# Nanobody replacements against an antiterminator Q family protein

The target is an antiterminator Q family protein from Serratia: MKLDMYEVLSRWGVWARESSGVDYPPIAAGFKGLLPPANSGKESCNDDDGLLIDGCVARLKKYKPDEYDLVIVHHVYGVSLRKIARIRRCSDGTIRKEMQIAEGFIMGILCMLNVQFGSIFN

The starting binder is a nanobody, numbered sequentially along the chain: QVQLVESGGGLVQPGGSLRLSCAASGFTLSDYPVNWYRQVPGQGLEWVTSIFLSGLIFYADSVKGRFTVSRDNPKSTVSLQMNSLKPEDTGVYYCMASRIIGRSEYHWGQGTQVTVSS

The two are predicted to dock like this:
């Protein structure tokens, strides 16, 4: 079964939140909305895998800041793709395409590093 | 030394304006999402606004239309323009920048007091 890059980023997002000691703002849910808890049924990852993906996301930031913001806002801050599309005044389809671009960028880095997806997020 | 410093707080009458500033030293603030929070006396932190690298901006409903967040990348600062201030806006305002690399690196300022009172 091929590893889903969306799931990789989702689990990385949980990992990124767990180390903060500070709740991320509940942007999508308003003031009393809650950030998804680190253990809300979404799986995290180990530190080696988290740091690997974190490095890929850092490279995304350098070359594709719009796609970087999308990954952060959605997977770390928990804002729905629909709300992001509304704010950017574009279609839901456009946002999903931008997410696919981010995923492809990260996949390309992992392929260059010869990283087997089965060895991450077992 | 990595540091965030808020400034621009003060005493203002209802209906007045203040401009808060968040300045980073030891790192480049333009590389980070920046958040503003406020601490209301006797309550927890309340999220106010967030600004991201590409210009995505989010506001809490209680401040939408009255507050404007902006980023000045050459100066490595983020500003919060607060207009039409109300007594319920009183509190200590904090900026926070988060880093992606090394997930434990969230940088908070010391806070700046805003008091809205006649």
């Amino acid at each position: 079964m091929k590893l889903d890059m969306y799931e990789v980023l989702s689990r990385w997002g949980v990992w990124a939140r767990e180390s903060s000691g500070v709740d991320y703002p509940p942007i999508a849910a308003g003031f009393k909305g809650l950030l998804p808890p680190a253990n809300s049924g979404k799986e995290s990852c180990n530190d080696d895998d988290g740091l690997l993906i974190d490095g890929c996301v850092a490279r995304l930031k350098k070359y594709k800041p719009d796609e970087y913001d999308l990954v952060i806002v959605h997977h770390v801050y928990g804002v729905s793709l629909r709300k992001i599309a509304r704010i950017r005044r574009c279609s839901d389809g456009t946002i999903r395409k931008e997410m696919q671009i981010a995923e492809g960028f990260i996949m390309g880095i992992l392929c260059m590093l010869n990283v087997q997806f089965g060895s991450i997020f077992n | 030394q990595v540091q965030l410093v808020e400034s621009g707080g003060g005493l203002v009458q209802p209906g007045g304006s203040l401009r808060l500033s968040c300045a980073a030293s030891g790192f480049t603030l333009s590389d980070y999402p920046v958040n503003w929070y406020r601490q209301v006396p006797g309550q927890g932190l309340e999220w106010v606004t967030s600004i991201f690298l590409s210009g995505l901006i989010f506001y809490a409903d209680s401040v939408k239309g009255r507050f404007t967040v902006s980023r000045d990348n050459p100066k490595s600062t983020v500003s919060l323009q607060m207009n039409s201030l109300k007594p319920e806006d009183t509190g200590v305002y904090y900026c926070m920048a988060s880093r992606i690399i090394g997930r434990s690196e969230y940088h908070w300022g010391q806070g700046t007091q805003v008091t809205v009172s006649s």

Every structure and every binding effect described here is computed from predicted models; none has been measured.

## 1. G to S at position 55

This trial replaces G with S at position 55, in the binder's CDR2 loop. Predicted binding is improved, so S55 is carried forward. In the starting design, G55 has only a light contact with the target's D69. In the new model, S55 hydrogen-bonds to the target's R88. Its neighbor S54 also shifts, trading a hydrogen bond with D69 for one with D66. A likely reason is that serine brings a small polar side chain to a charged patch of the target, where glycine has none to offer.

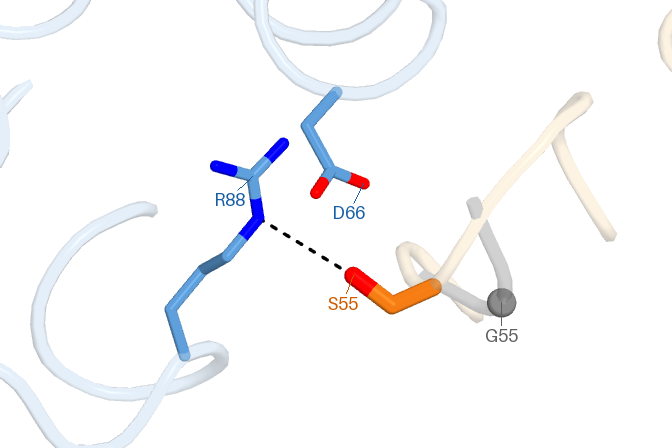
Close-up of G to S at position 55, with the old side chain in gray, the new one in orange and the target's D66 and R88 in blue. Each close-up shows one of several predicted models, with close polar atoms joined by dashes; only those that persist from model to model count as bonds in the text.

## 2. D to H at position 31

Here H replaces D at position 31, in the binder's CDR1. The replacement is expected to hurt, and D31 stays. In the best design so far, D31 sits lightly against the target's K61. H31 gains a hydrogen bond to K61, but through its backbone, so the imidazole ring itself adds little that can be seen. One plausible reason is charge: aspartate is negative and suits a nearby lysine, while histidine gives up that attraction.

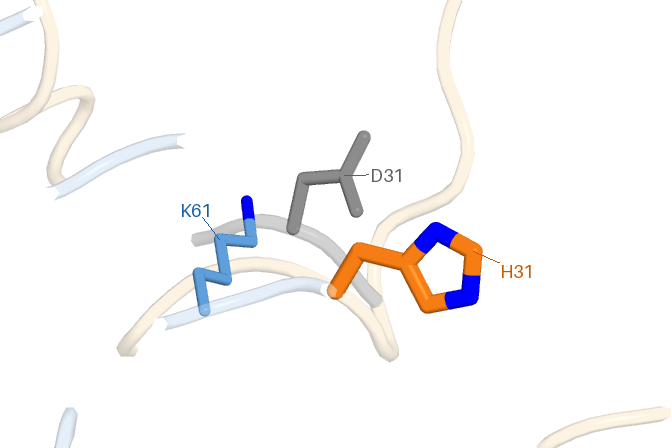
Close-up of D to H at position 31, beside the target's K61.

## 3. P to A at position 33 and Y to E at position 106

Two replacements arrive together: P to A at position 33 in CDR1, and Y to E at position 106 in CDR3. The pair scores above the best design so far, and both A33 and E106 are carried forward. Neither P33 nor A33 has a steady contact with the target. At position 106, both the old tyrosine and the new glutamate rest against the target's V22. Elsewhere, the binder's I101 picks up contact with W12, while S55 loses its hydrogen bond to R88. These contacts do not explain the gain, and the trial cannot say which replacement deserves the credit.

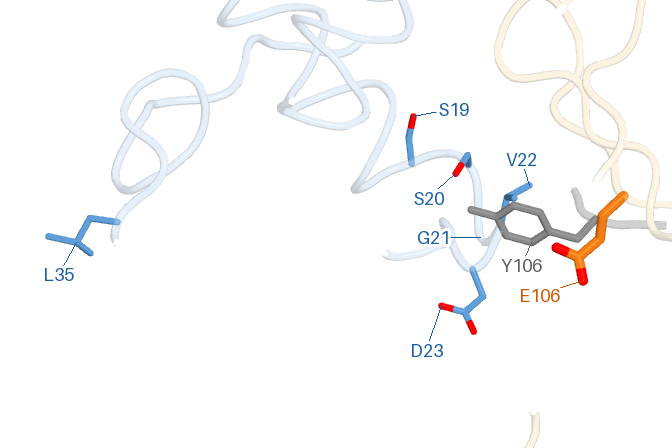
Close-up of Y to E at position 106, with the target's S19, S20, G21, V22, D23 and L35.

## 4. L to S at position 53

At position 53, in CDR2, S takes the place of L. The change is computed to be unfavorable, so L53 remains. In the best design so far, the leucine side chain lies against the target's K61 and Y68, and its backbone hydrogen-bonds to D69. S53 keeps only a slight contact with D69, and neighboring S54 loses its hydrogen bonds to D66 and D69. The simplest inference is that serine is too small and too polar to replace leucine's greasy contact.

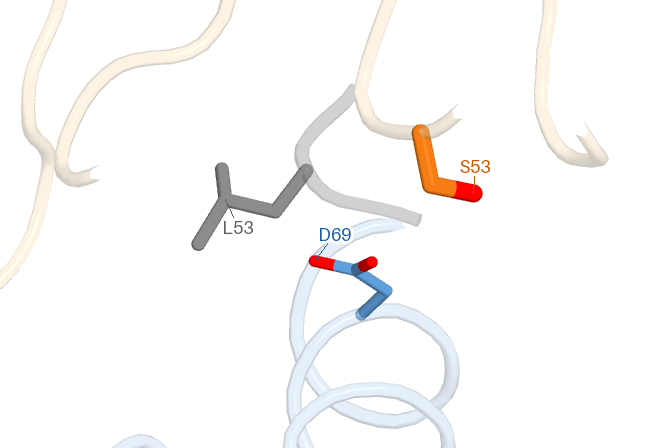
Close-up of L to S at position 53 near the target's D69, with the old binder laid onto the new pose.

## 5. L to R at position 56

This trial puts R in place of L at position 56, also in CDR2. Predicted binding is greatly reduced, and L56 is kept. L56 nestles among the target's D69, V73, I84, I87 and R88. For R56 the model settles on no reliable placement, so there are no new contacts to interpret. A reasonable inference is that a long, positively charged side chain is a poor match for a largely greasy site that already has an arginine, R88, at its edge.

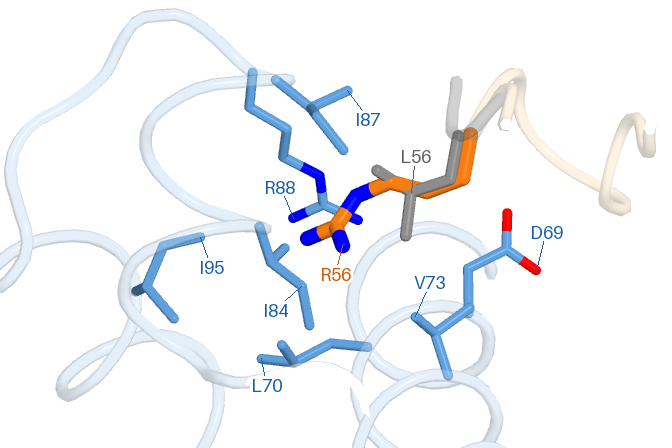
Close-up of L to R at position 56, the variant laid onto the earlier design's pose, with the target's D69, L70, V73, I84, I87, R88 and I95.

## 6. F to V at position 52

V replaces F at position 52, in CDR2. The variant scores far below the best design so far, which keeps its phenylalanine. F52 lies against the target's I27, V73 and Y77. With V52 the predicted pose is no longer trustworthy, so its contacts cannot be compared. Valine is still greasy, so polarity is not the issue; more likely, it is too small to fill the space that the aromatic ring occupies.

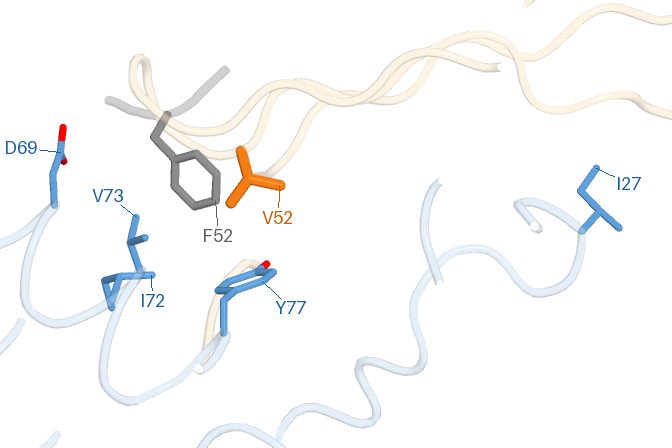
Close-up of F to V at position 52, with the target's I27, D69, I72, V73 and Y77.

## 7. F to I at position 52

The same position is now changed from F to I. This replacement too is expected to hurt badly, and F52 stays. The contacts at stake are again those with the target's I27, V73 and Y77, and again the model gives no dependable pose for the variant. Isoleucine is larger than valine but, like it, smaller than phenylalanine and without a ring. Together the two variants suggest that this site calls for aromatic bulk, not just any greasy side chain.

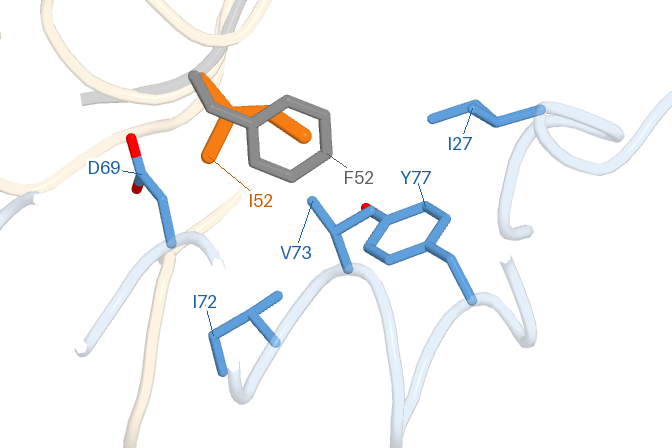
Close-up of F to I at position 52, the variant laid onto the earlier design's pose, with the target's I27, D69, I72, V73 and Y77.

## 8. I to V at position 101

In CDR3, V replaces I at position 101. Predicted binding is improved, and V101 joins the best design so far. I101 touches the target's W12, D54, V57, A58, K61 and Y68. V101 keeps all of these except K61. Meanwhile the binder's E106 comes close to the target's D23, a pairing of like charges that should not help by itself. The contact changes therefore do not account for the gain. What they do show is that the slightly smaller side chain still covers most of the same surface.

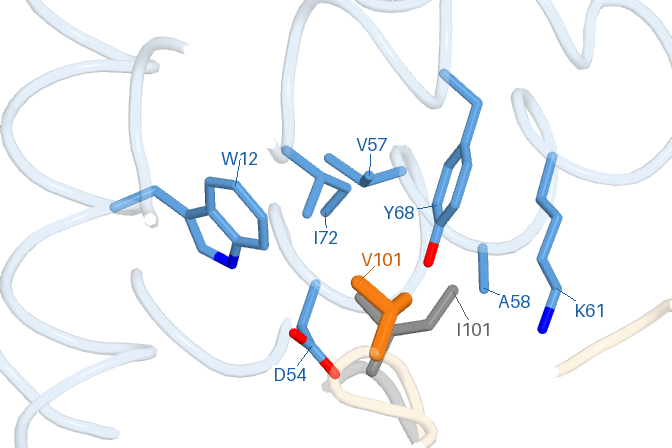
Close-up of I to V at position 101, with the target's W12, D54, V57, A58, K61, Y68 and I72.

## 9. S to L at position 55

Position 55 is revisited, with L in place of S. The variant scores below the best design so far, so S55 is retained. Here S55 makes light contact with the target's D66, D69 and R88, whereas L55 finds no steady partner. S54 does regain a hydrogen bond to D69, but the binder's R99 moves near the target's K61, positive beside positive. The likely problem is that leucine is greasy and cannot hydrogen-bond through its side chain, in surroundings that are mostly charged.

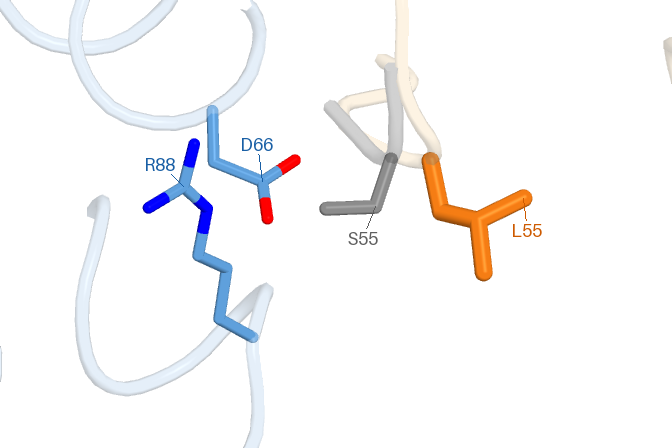
Close-up of S to L at position 55, with the target's D66 and R88.

## 10. V to R at position 101

R now replaces V at position 101. Predicted binding is greatly reduced, and V101 stays in place. The valine's contacts with the target's W12, D54, V57, A58 and Y68 all disappear, and R101 ends up near K61, as does the binder's R99. E106 also loses its hydrogen bond to the backbone of D23. Placing extra positive charge near a lysine, at the cost of a snug greasy contact, is a probable cause.

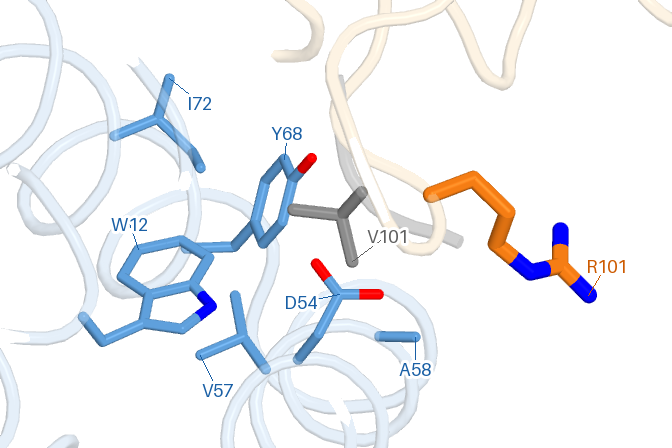
Close-up of V to R at position 101, with the target's W12, D54, V57, A58, Y68 and I72.

## 11. E to F at position 106

At position 106, in CDR3, F replaces E. The replacement is computed to be unfavorable, and E106 is kept. In the best design so far, the glutamate side chain touches the target's V22 and hydrogen-bonds to the backbone of D23, though its charge also lies close to that aspartate's. F106 keeps the V22 contact and loses the hydrogen bond. The inference is that this polar link is worth more than the like-charge strain it brings.

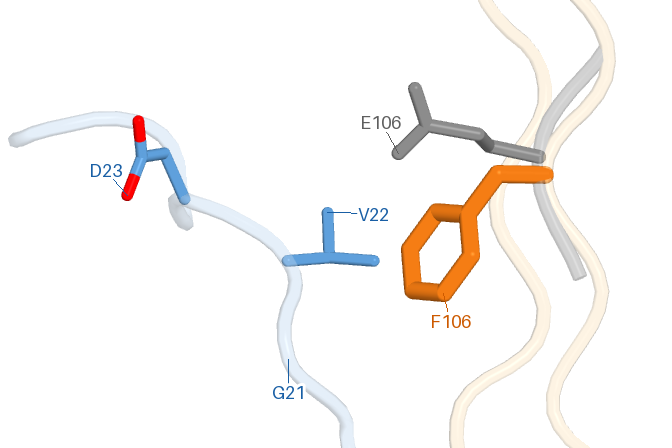
Close-up of E to F at position 106, with the target's G21, V22 and D23.

## 12. E to Y at position 106

The same glutamate is replaced by Y, the residue found here in the starting design. Predicted binding is reduced, so E106 remains. Y106 rests against the target's S20 instead of V22, and the hydrogen bond to the backbone of D23 is gone. The binder's S104 also loses its contact with S20. Because nothing else differs, this trial isolates the position: in the present design, E is favored over Y. The loss of the hydrogen bond is again a likely reason.

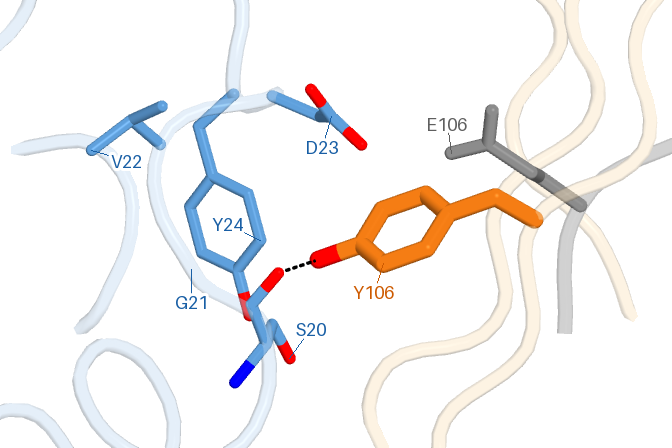
Close-up of E to Y at position 106, with the target's S20, G21, V22, D23 and Y24.

## 13. F to L at position 58 and E to N at position 106

Two replacements are made at once: F to L at position 58, in CDR2, and E to N at position 106. The pair is expected to hurt, and neither is kept. F58 contacts the target's I27, V73, V79 and I87; L58 reaches only F31 and I87. N106 still touches V22 but loses the hydrogen bond to the backbone of D23. The framework residue W47 also gives up its contacts with P25 and P26. Both replacements lose contacts, so the blame cannot be divided between them.

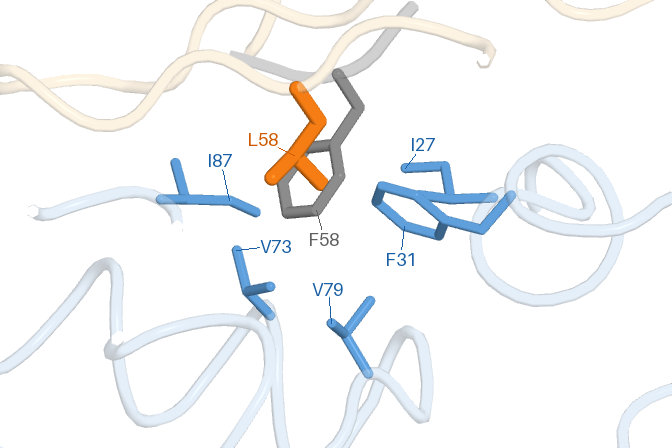
Close-up of F to L at position 58, with the target's I27, F31, V73, V79 and I87.

## 14. F to E at position 58

E replaces F at position 58, this time alone. The variant scores far below the best design so far, and F58 stays. The phenylalanine sits among the target's I27, V73, V79 and I87, all of them greasy. With E58, the model offers no pose reliable enough to read. Burying a negative charge among such residues is costly, which is the probable reason for the drop.

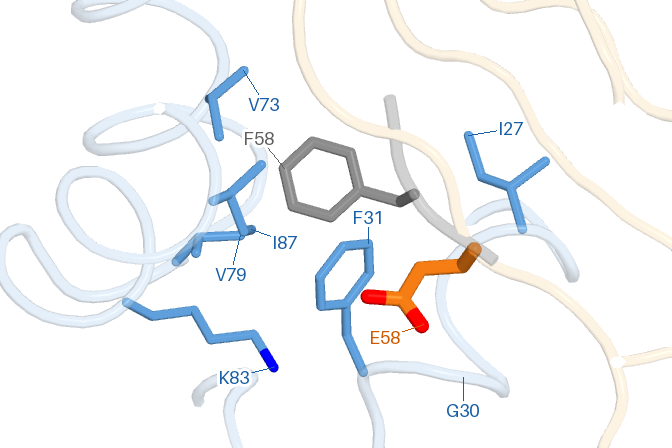
Close-up of F to E at position 58, with the target's I27, G30, F31, V73, V79, K83 and I87.

## 15. L to G at position 53 and S to R at position 98

This trial combines L to G at position 53, in CDR2, with S to R at position 98, in CDR3. Predicted binding is greatly reduced, and both original residues are kept. G53 loses leucine's contact with the target's K61 and Y68, along with the backbone hydrogen bond to D69. R98, by contrast, gains contact with V22 and Y24 and a hydrogen bond to the backbone of D23. The missing leucine side chain probably contributes, as S53 alone is also unfavorable, but the effect of R98 remains unresolved.

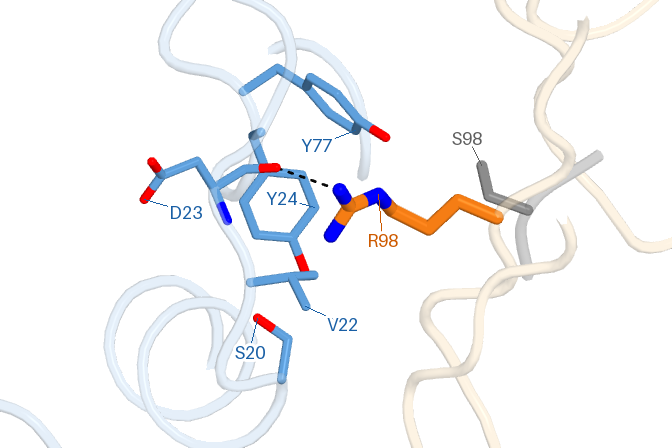
Close-up of S to R at position 98, with the target's S20, V22, D23, Y24 and Y77.

## 16. I to Y at position 100

In CDR3, Y replaces I at position 100. The change is computed to be strongly unfavorable, so I100 is retained. I100 touches the target's Y24 and Y77. Y100 keeps Y77, adds a hydrogen bond to it, and swaps Y24 for I72. On paper that looks like a fair exchange, but E106 loses its hydrogen bond to the backbone of D23, and the binder's R99 comes close to K61. Tyrosine's extra size may disturb the loop, though the contacts do not fully explain so large a drop.

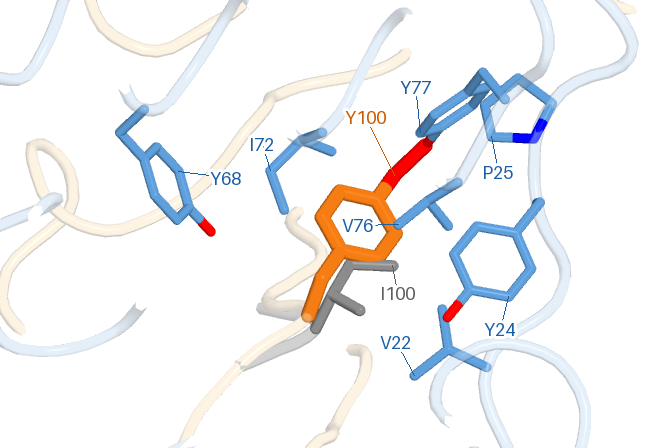
Close-up of I to Y at position 100, with the target's V22, Y24, P25, Y68, I72, V76 and Y77.

## 17. S to W at position 55

W takes the place of S at position 55. Predicted binding falls sharply, and S55 stays. The serine makes only light contact with the target's D66, D69 and R88, and the model finds no dependable position for W55. Size is the likely difficulty: tryptophan is far bulkier than serine, and its mostly greasy surface has little to match in this charged patch.

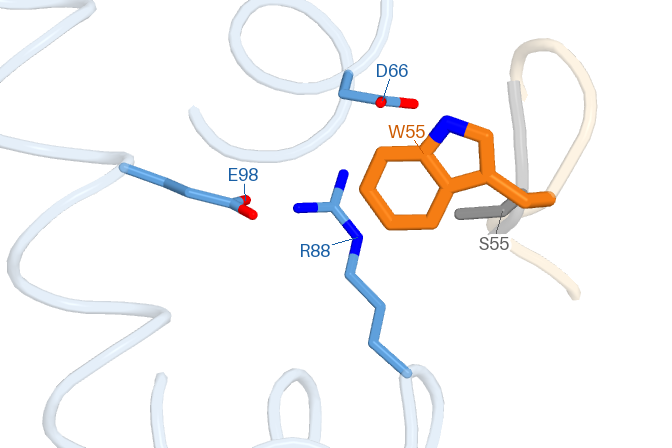
Close-up of S to W at position 55, the variant laid onto the earlier design's pose, with the target's D66, R88 and E98.

## 18. S to L at position 50

At position 50, in CDR2, L replaces S. The variant scores below the best design so far, and S50 is kept. S50 only brushes the target's P25 and I27, while L50 makes firmer contact with P25 and Y77. More greasy contact thus comes with a worse prediction, and the contacts do not say why. Leucine's added bulk may be hard to accommodate here.

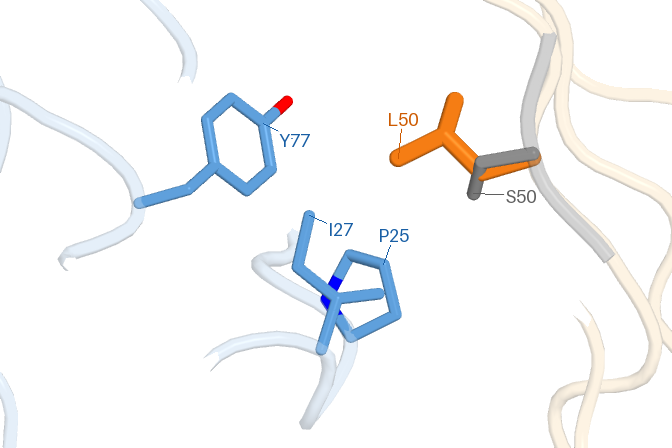
Close-up of S to L at position 50, with the target's P25, I27 and Y77.

## 19. S to G at position 50

G replaces S at the same position. This is expected to hurt badly, so S50 remains. The light contact with the target's P25 and I27 vanishes, and the binder's S104 loses its contact with S20. These are small losses for a large drop, so the explanation is incomplete. Glycine's lack of a side chain, and the extra flexibility it gives the loop, may contribute.

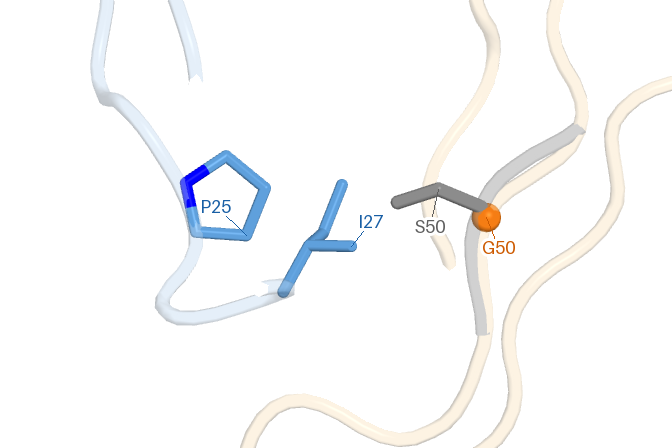
Close-up of S to G at position 50, with the target's P25 and I27.

## The best design and what this target wants

The best design overall is the one that enters from trial 8, carrying S55, A33, E106 and V101. It is computed to bind far better than the starting design.

The final sequence is: QVQLVESGGGLVQPGGSLRLSCAASGFTLSDYAVNWYRQVPGQGLEWVTSIFLSSLIFYADSVKGRFTVSRDNPKSTVSLQMNSLKPEDTGVYYCMASRIVGRSEEHWGQGTQVTVSS

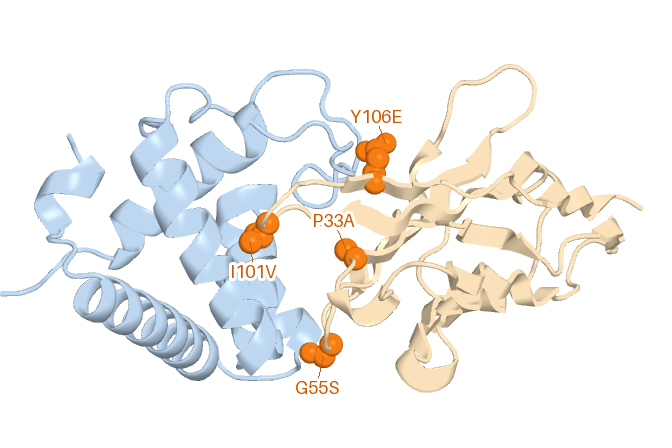
The whole final complex, with the target in pale blue, the binder in pale orange and the side chains that differ from the start as orange spheres.

The predictions favor a greasy core built from CDR2 and CDR3. Position 52 wants phenylalanine against the target's I27, V73 and Y77; the smaller V and I both fare far worse. Position 58 also favors phenylalanine: E is strongly unfavorable, while L is tested only alongside N106. Leucine suits position 53, against K61 and Y68, and position 56, near V73, I84 and I87, where arginine should be avoided. Position 101 wants a compact, greasy side chain, with V favored over I and both far ahead of R. At position 100, I is favored over Y.

Around this core, small or polar residues do better. Position 55, near D66, D69 and R88, favors serine over G, L and W. Position 50 favors serine over both L and G, for reasons the contacts leave open. Position 106 favors glutamate over F and Y, probably through its hydrogen bond to the backbone of D23. Position 31 favors aspartate over histidine near K61. The separate effects of A33 and R98 remain unknown.

The general advice is to fill the greasy groove with side chains of the right size, keep charge out of it, avoid adding positive charge near K61 or R88, and not assume that more contacts mean a better prediction.